Design review of a minibinder against an archaeal UBC core domain protein

The starting design is a 64-residue minibinder that lays two helices against a UBC core domain-containing protein from unclassified Theionarchaea. All structures and effects described here come from computation and may not reflect real binding.

Target: MSLAAGINVLPERIAQEYLLFRRDAPSFSIVGQDMTHYIGFIAGRGLYRDGIFPIELEMTENYPYDPPIVTIWSKIWHPNLKSKDPPLIIHWEGGKPVHWDFDIHIITSDWLPGNNLLMVIRKLQLLLSCFDNPSVETAFNPNDPINPDAARQYKKDVDRFKKTARDWIRTYSTWDNFWTIKNRIVSRPPR

Starting design: MSAAELRALERVNDLKNGLLYRAGEVIPENVPSKAERDRQQARVFRLVEKAADRLQRRLERRAR

Backbone model:
């Protein structure tokens, strides 16, 4: 160990995570030649079936001591995923995608340097796959919501909650949306 | 859910994601009409979703 923490670990960590993604995240690819920047999707299951959820992941300067930047490029109705109010609204109408950031516990209060990008993808996959699963507190948890509006609707009127979630999937989480977003991201100037 | 069951579910999800991604790359190269590409993509979505649901239900029954 020849350097301060973070400098030597990051290059070796970048290569390790790239190999993990090639093996275990087949719907993701690096942006251009940047092994710290990923774009891909998760296909939903259960309630979130038919949804293609675009995910952008960026290692930050102090990664993994700081969490990555994670961007979901579609609007989602879910108690444990909350889109921030966007500073830039790219309306889907007129061929522009909606841009949303989100918060989840793993990349906010629960991040640890031992976490990695694949773990973020695994958590997101569970959140979008395990509705009505007996293990709901670990994958779908309306009792500790980061999106309290969705959690309240779920508790008060589950049929209305499901309809809103399904309507948002049909509107925002489409196949065409993903490819439009991917093409725009790969056309950006390098970070 | 056991660790083995969770790992199996993860591999089902990875397979679904990979097949859909691969179809998105391959179908446009081999099918010039957008309408036909959309039809083939919709068919692939249905088949992959059906297979993933069947496998997931089998895993859920074994967990009981």
């Amino acid at each position: 160990m020849s350097l301060a923490a973070g400098i030597n670990v990051l290059p070796e960590r970048i290569a390790q995570e790239y190999l993990l993604f090639r093996r275990d995240a087949p719907s993701f690819s690096i942006v251009g030649q940047d092994m710290t920047h990923y774009i891909g999707f998760i296909a939903g299951r259960g309630l979130y079936r038919d949804g293609i959820f675009p995910i952008e992941l960026e290692m930050t300067e102090n990664y993994p001591y700081d969490p990555p930047i994670v961007t979901i490029w579609s609007k989602i109705w879910h108690p444990n995923l909350k889109s921030k109010d966007p500073p830039l609204i790219i309306h889907w109408e007129g061929g522009k995608p909606v841009h949303w950031d989100f918060d989840i516990h793993i990349i906010t209060s629960d991040w640890l340097p031992g976490n990695n990008l694949l773990m973020v993808i695994r958590k997101l996959q569970l959140l979008l796959s395990c509705f009505d699963n007996p293990s709901v507190e670990t994958a779908f948890n309306p009792n500790d919501p980061i999106n309290p509006d969705a959690a309240r609707q779920y508790k008060k009127d589950v049929d209305r909650f499901k309809k809103t979630a399904r309507d948002w999937i049909r509107t925002y989480s489409t196949w065409d949306n993903f490819w439009t977003i991917k093409n725009r991201i790969v056309s950006r100037p390098p970070r | 859910m056991s660790a083995a069951e969770l790992r199996a579910l993860e591999r089902v999800n990875d397979l679904k994601n990979g097949l859909l991604y691969r179809a998105g790359e391959v179908i446009p190269e081999n099918v010039p009409s957008k309408a036909e590409r959309d039809r083939q993509q919709a068919r692939v979505f249905r088949l992959v979703e059906k297979a993933a649901d069947r496998l997931q239900r089998r895993l859920e029954r074994r967990a009981r």

On the binder's first helix, E10 and D14 form salt bridges with target R122, K16 and N17 hydrogen-bond to the target backbone at G44 and A43, and Y21 rests against target S27, F41 and W179. On the second helix, Q41 and F45 lie against target W175, while D53 and Q56 engage target R45. Every change is to the binder, and each mutant is compared with its parent, the best design up to that point.

With L9->R + V12->E + K16->E + K34->E, predicted binding drops sharply. No reliable pose emerges. In the parent, K16 lies along target A43 and R45 and bonds to the backbone of G44, while the other three barely reach the target. Glutamate cannot donate that hydrogen bond, and arginine at 9 could repel target R45, but the four changes cannot be judged separately.

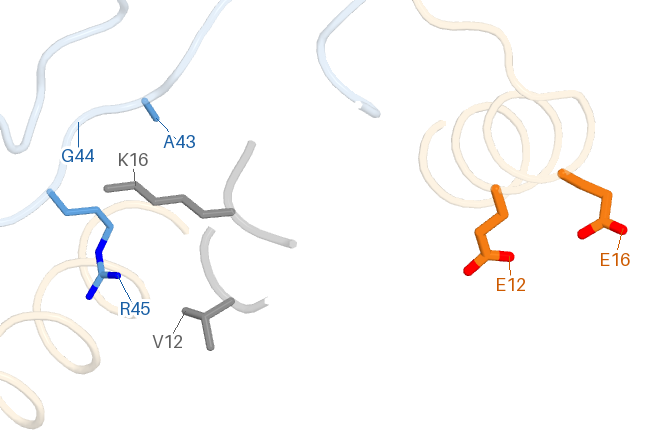
K16->E and V12->E laid onto the parent's pose near target A43, G44 and R45, with old side chains gray, new ones orange and target residues blue. Throughout, dashed lines are the polar contacts of just the one model drawn; some don't hold up in repeat predictions, and the text doesn't count them.

Relative to the parent, F45->W + E49->Y greatly weakens the modelled association. Binder F45 had nestled against target I52 and W175, and E49 had grazed target G44 and R45. Two larger rings may crowd this area, though there is no trustworthy pose to check.

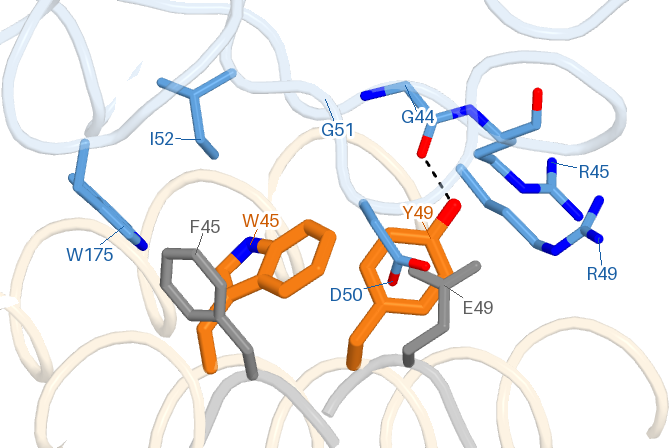
F45->W and E49->Y near target G44, R45, I52 and W175.

The F45->D mutant loses heavily on predicted affinity. It too lacks a dependable pose. A short, charged side chain replaces the ring that covered target I52 and W175, which suggests that the starting design relies on this nonpolar contact.

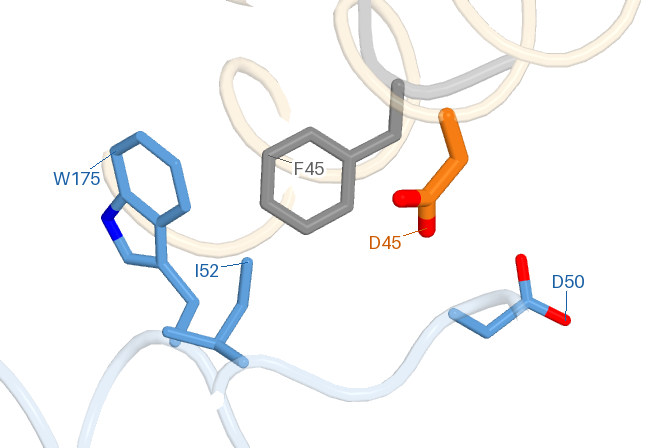
F45->D laid onto the parent's pose beside target D50, I52 and W175.

The combination D14->P + K16->R falls far short of the parent in the predictions. Its placement is uncertain. Proline gives up the salt bridge from D14 to target R122 and tends to break helices, so it is a likelier cause than arginine, which keeps the charge of K16.

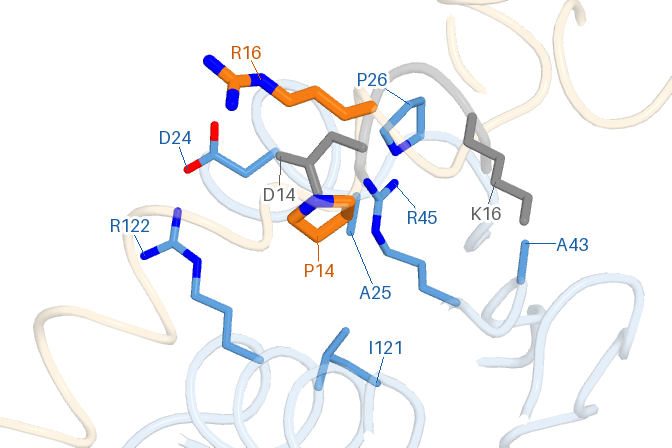
D14->P and K16->R with target D24, A43, R45 and R122.

After L9->I + E10->Y + D14->F + A23->G, the binder is expected to hold on much more loosely. No convincing pose is found. L9 and A23 had only brushed the target, but E10 and D14 both paired with target R122. Losing both acids may be costly, and glycine could also loosen the helix.

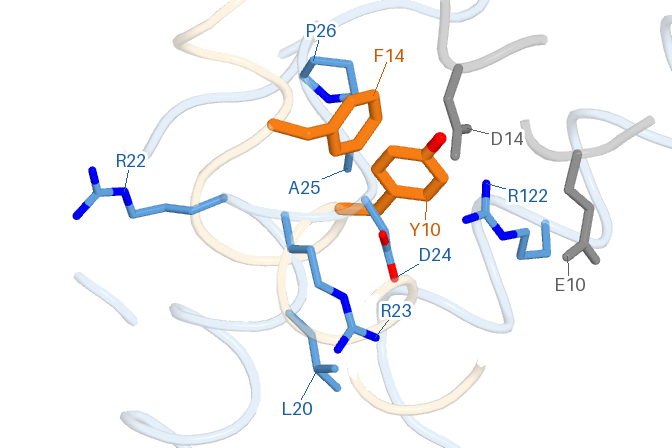
E10->Y and D14->F laid onto the parent's pose near target D24, P26 and R122.

The predicted consequence of L9->F is stronger binding. Where leucine just reached target R45, phenylalanine settles against target R45, Q125, L126, S129 and V136, apparently filling space left empty. Farther along, binder L20, A23 and G24 gain contacts with target W175 and W179, while K16 stops resting on target A43. This mutant becomes the parent.

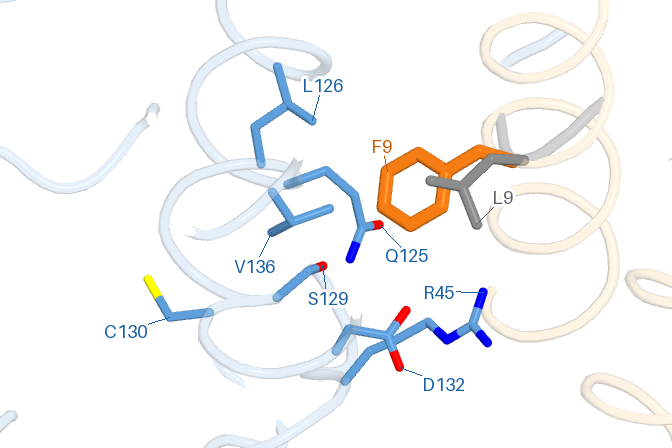
L9->F among target R45, Q125, L126, S129 and V136.

With N17->S + E25->Y, computed binding goes down steeply. The mutant has no reliable pose. N17 had hydrogen-bonded to target Q125 and the backbone of target A43, and serine may be too short to reach both. The contact between E25 and target W179 is also at stake, so either change could be responsible.

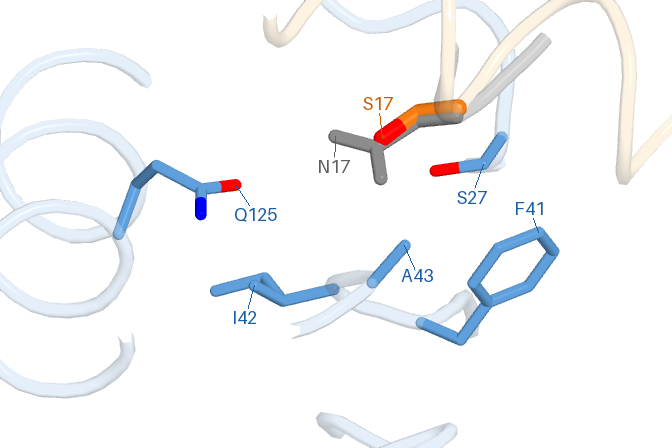
N17->S near target F41, I42, A43 and Q125.

Relative to the parent, K16->R + N17->E + G24->S + P28->Y strengthens the predicted association. R16, with more hydrogen-bond donors than lysine, reaches the backbone of both A43 and G44 on the target. E17 keeps the bonds that asparagine made and also lies along target F41, I42 and A43. S24 adds side-chain contact with target W175 and W179, and Y28 leans on W179, which proline hardly reached. Binder N13 and L20 lose some contacts. No single change can take the credit, and all four pass into the new parent.

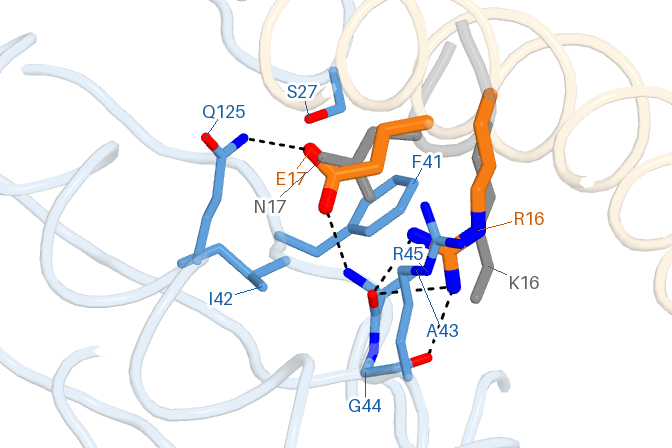
K16->R and N17->E with target F41, I42, A43, G44 and Q125.

The Q41->Y mutant roughly ties with the parent on predicted affinity. Tyrosine rests on target W175, as glutamine did, and adds a hydrogen bond to target D176. Binder L20 regains contact with target F41, while E17 loses its side-chain packing on target A43. These shifts may offset one another, and the change is not kept.

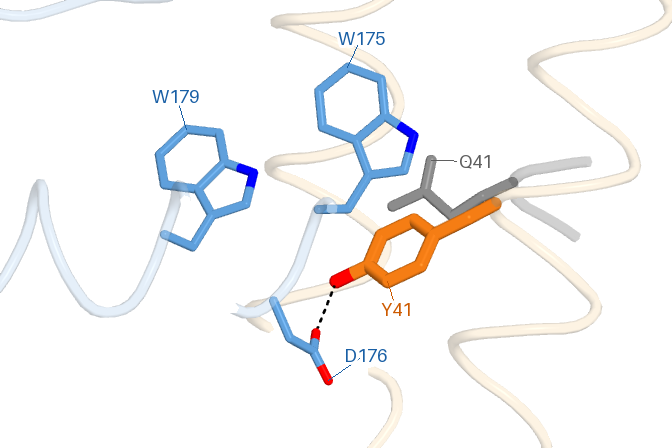
Q41->Y beside target W175, D176 and W179.

Q56->E approximately matches the parent in computed binding. The hydrogen bond to target R45 becomes a salt bridge, and binder E17 again packs less against target A43. Binder D53 already pairs with that arginine, so another acid may add little. The parent stays.

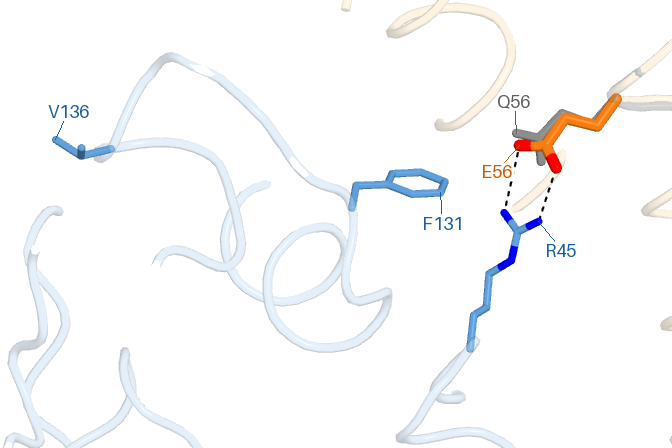
Q56->E with target R45, F131 and V136.

After Y21->M, the binder is expected to hold on about as tightly as before. Methionine covers the same target residues as tyrosine, S27, F41, F178 and W179, but loses the hydrogen bond to target K182, while binder L20 picks up target F41. Nonpolar bulk seems to matter more here than the hydroxyl. Y21 is retained.

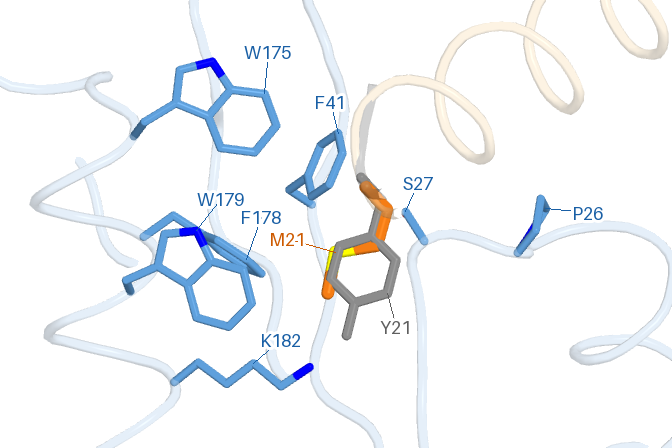
Y21->M among target S27, F41, F178, W179 and K182.

The modelled consequence of Q41->N is essentially unchanged binding. The shorter amide still lies against target W175, which probably explains the tolerance. The parent keeps Q41.

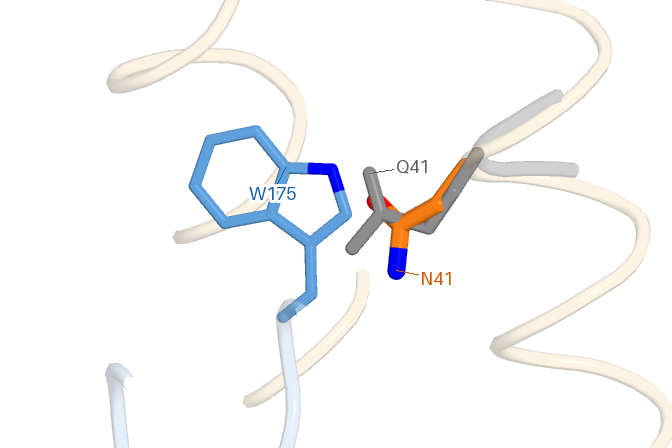
Q41->N beside target W175.

With F9->L + R16->D + F45->L + D53->L, predicted binding falls a long way. Leucine at 9 makes no lasting target contact. D16 gains a salt bridge with target R45 but gives up the bonds to the target backbone at A43 and G44, and L53 loses its own bridge to that arginine. L45 touches target D50, as F45 does in this parent. Losing the ring at 9 plausibly contributes, given its earlier effect alone.

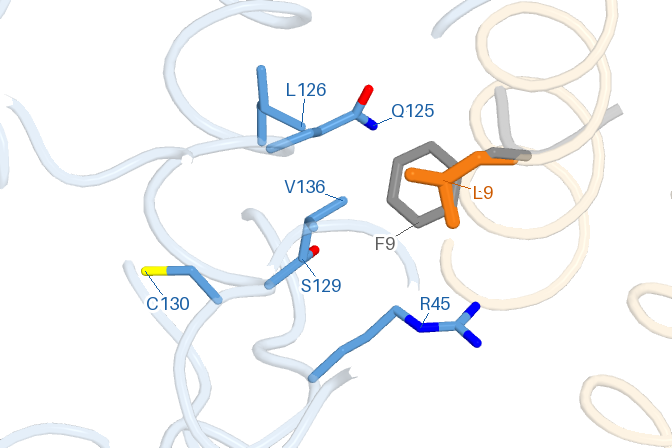
F9->L near target R45, L126, S129 and V136.

Relative to the parent, F9->I + D14->E + K34->E + F45->V markedly weakens the computed association. Isoleucine also fails to keep the contacts of F9, and binder M1 leaves target V136. E14 preserves the bridge to target R122, but E34 and binder R7 now face like charges at target D176 and R122, respectively. V45 only skims target D50 and W175. Lost packing and repulsion may both play a part.

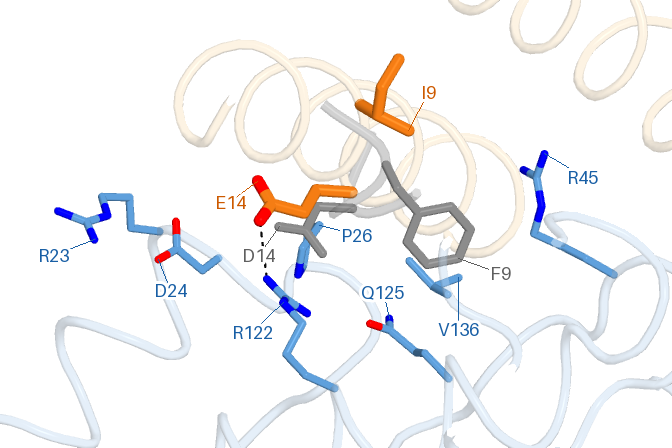
F9->I and D14->E with target D24, R45, R122 and V136.

Against the parent, the Q41->Y + F45->D mutant wins on predicted affinity. Y41 again lies on target W175 and bonds to target D176. D45 hydrogen-bonds to target W175 despite the nearby negative charge of target D50, and binder E49 gains a salt bridge with target R45. Since Y41 alone made little difference, the gain seems to need D45, perhaps in partnership with it. The same aspartate was very damaging in the starting design, where F45 covered target I52 and W175. In this parent the ring rests only on target D50, so it may be easier to give up. Both changes are carried forward.

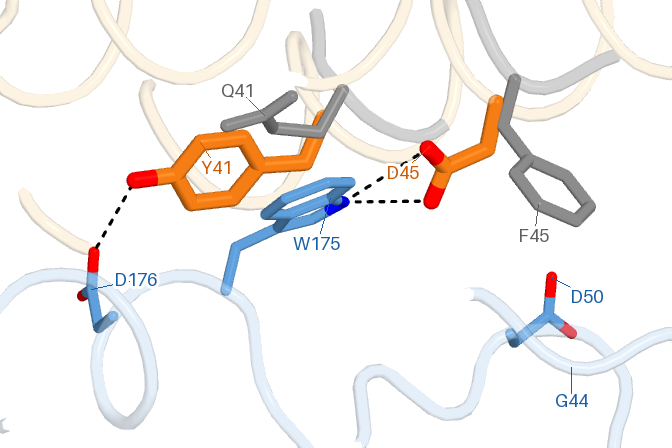
Q41->Y and F45->D with target G44, D50, W175 and D176.

E17->W underperforms the parent in predicted binding. Tryptophan lies against target F41, A43, I52 and W175 but loses the hydrogen bonds to target Q125 and the A43 backbone. The binder shifts: Y21 and R37 gain packing on target W175 and D176, while M1 leaves target S135 and V136 and F9 leaves target S129. The added bulk apparently does not repay these losses, and the parent stands.

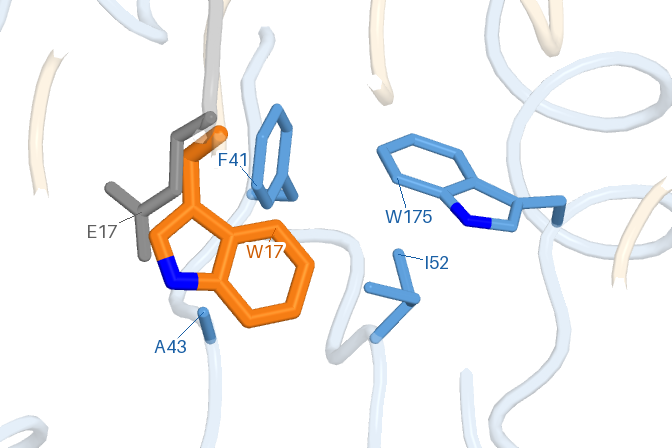
E17->W near target F41, A43, I52 and W175, with the parent laid onto the new pose.

The best design overall carries L9->F + K16->R + N17->E + G24->S + P28->Y + Q41->Y + F45->D. It is predicted to bind far better than the starting design, with a confidently modelled interface.

Final design: MSAAELRAFERVNDLREGLLYRASEVIYENVPSKAERDRQYARVDRLVEKAADRLQRRLERRAR

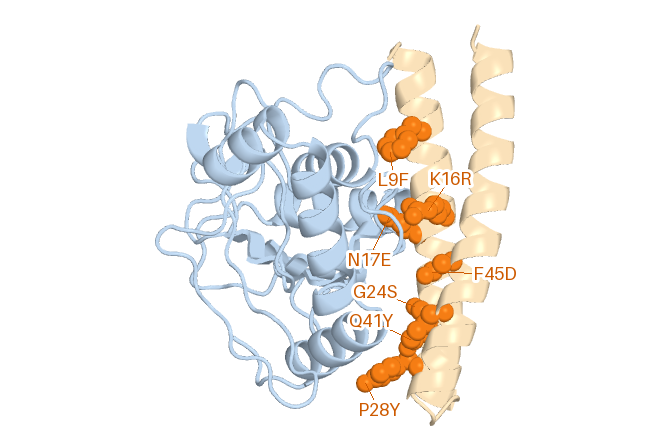
The final complex, with the target pale blue, the binder pale orange and side chains that differ from the start shown as orange spheres.

Against this target, the predictions favor a first helix with phenylalanine at binder position 9, near target S129 and C130, and polar side chains such as R16 and E17 that bond to the target backbone at A43 and G44 and to target Q125. Acids at 10 and 14 suit target R122, though they were only changed in combination. Position 21 takes a large, mostly nonpolar residue, tyrosine or methionine, against target F41, F178 and W179. S24 and Y28 extend the coverage of W179, with their individual value untested.

On the second helix, the predictions favor Y41 together with D45 around target W175 and D176, at least once the first helix carries its changes. Binder E49, D53 and Q56 supply acidic or polar partners for target R45, and an extra charge at 56 brings no clear gain. The predictions argue against leucine or isoleucine at 9, tryptophan at 17 and aspartate at 45 in the unmodified starting design. Proline within the first helix and acids at 16 or 34 also call for caution, although each appeared only alongside other changes.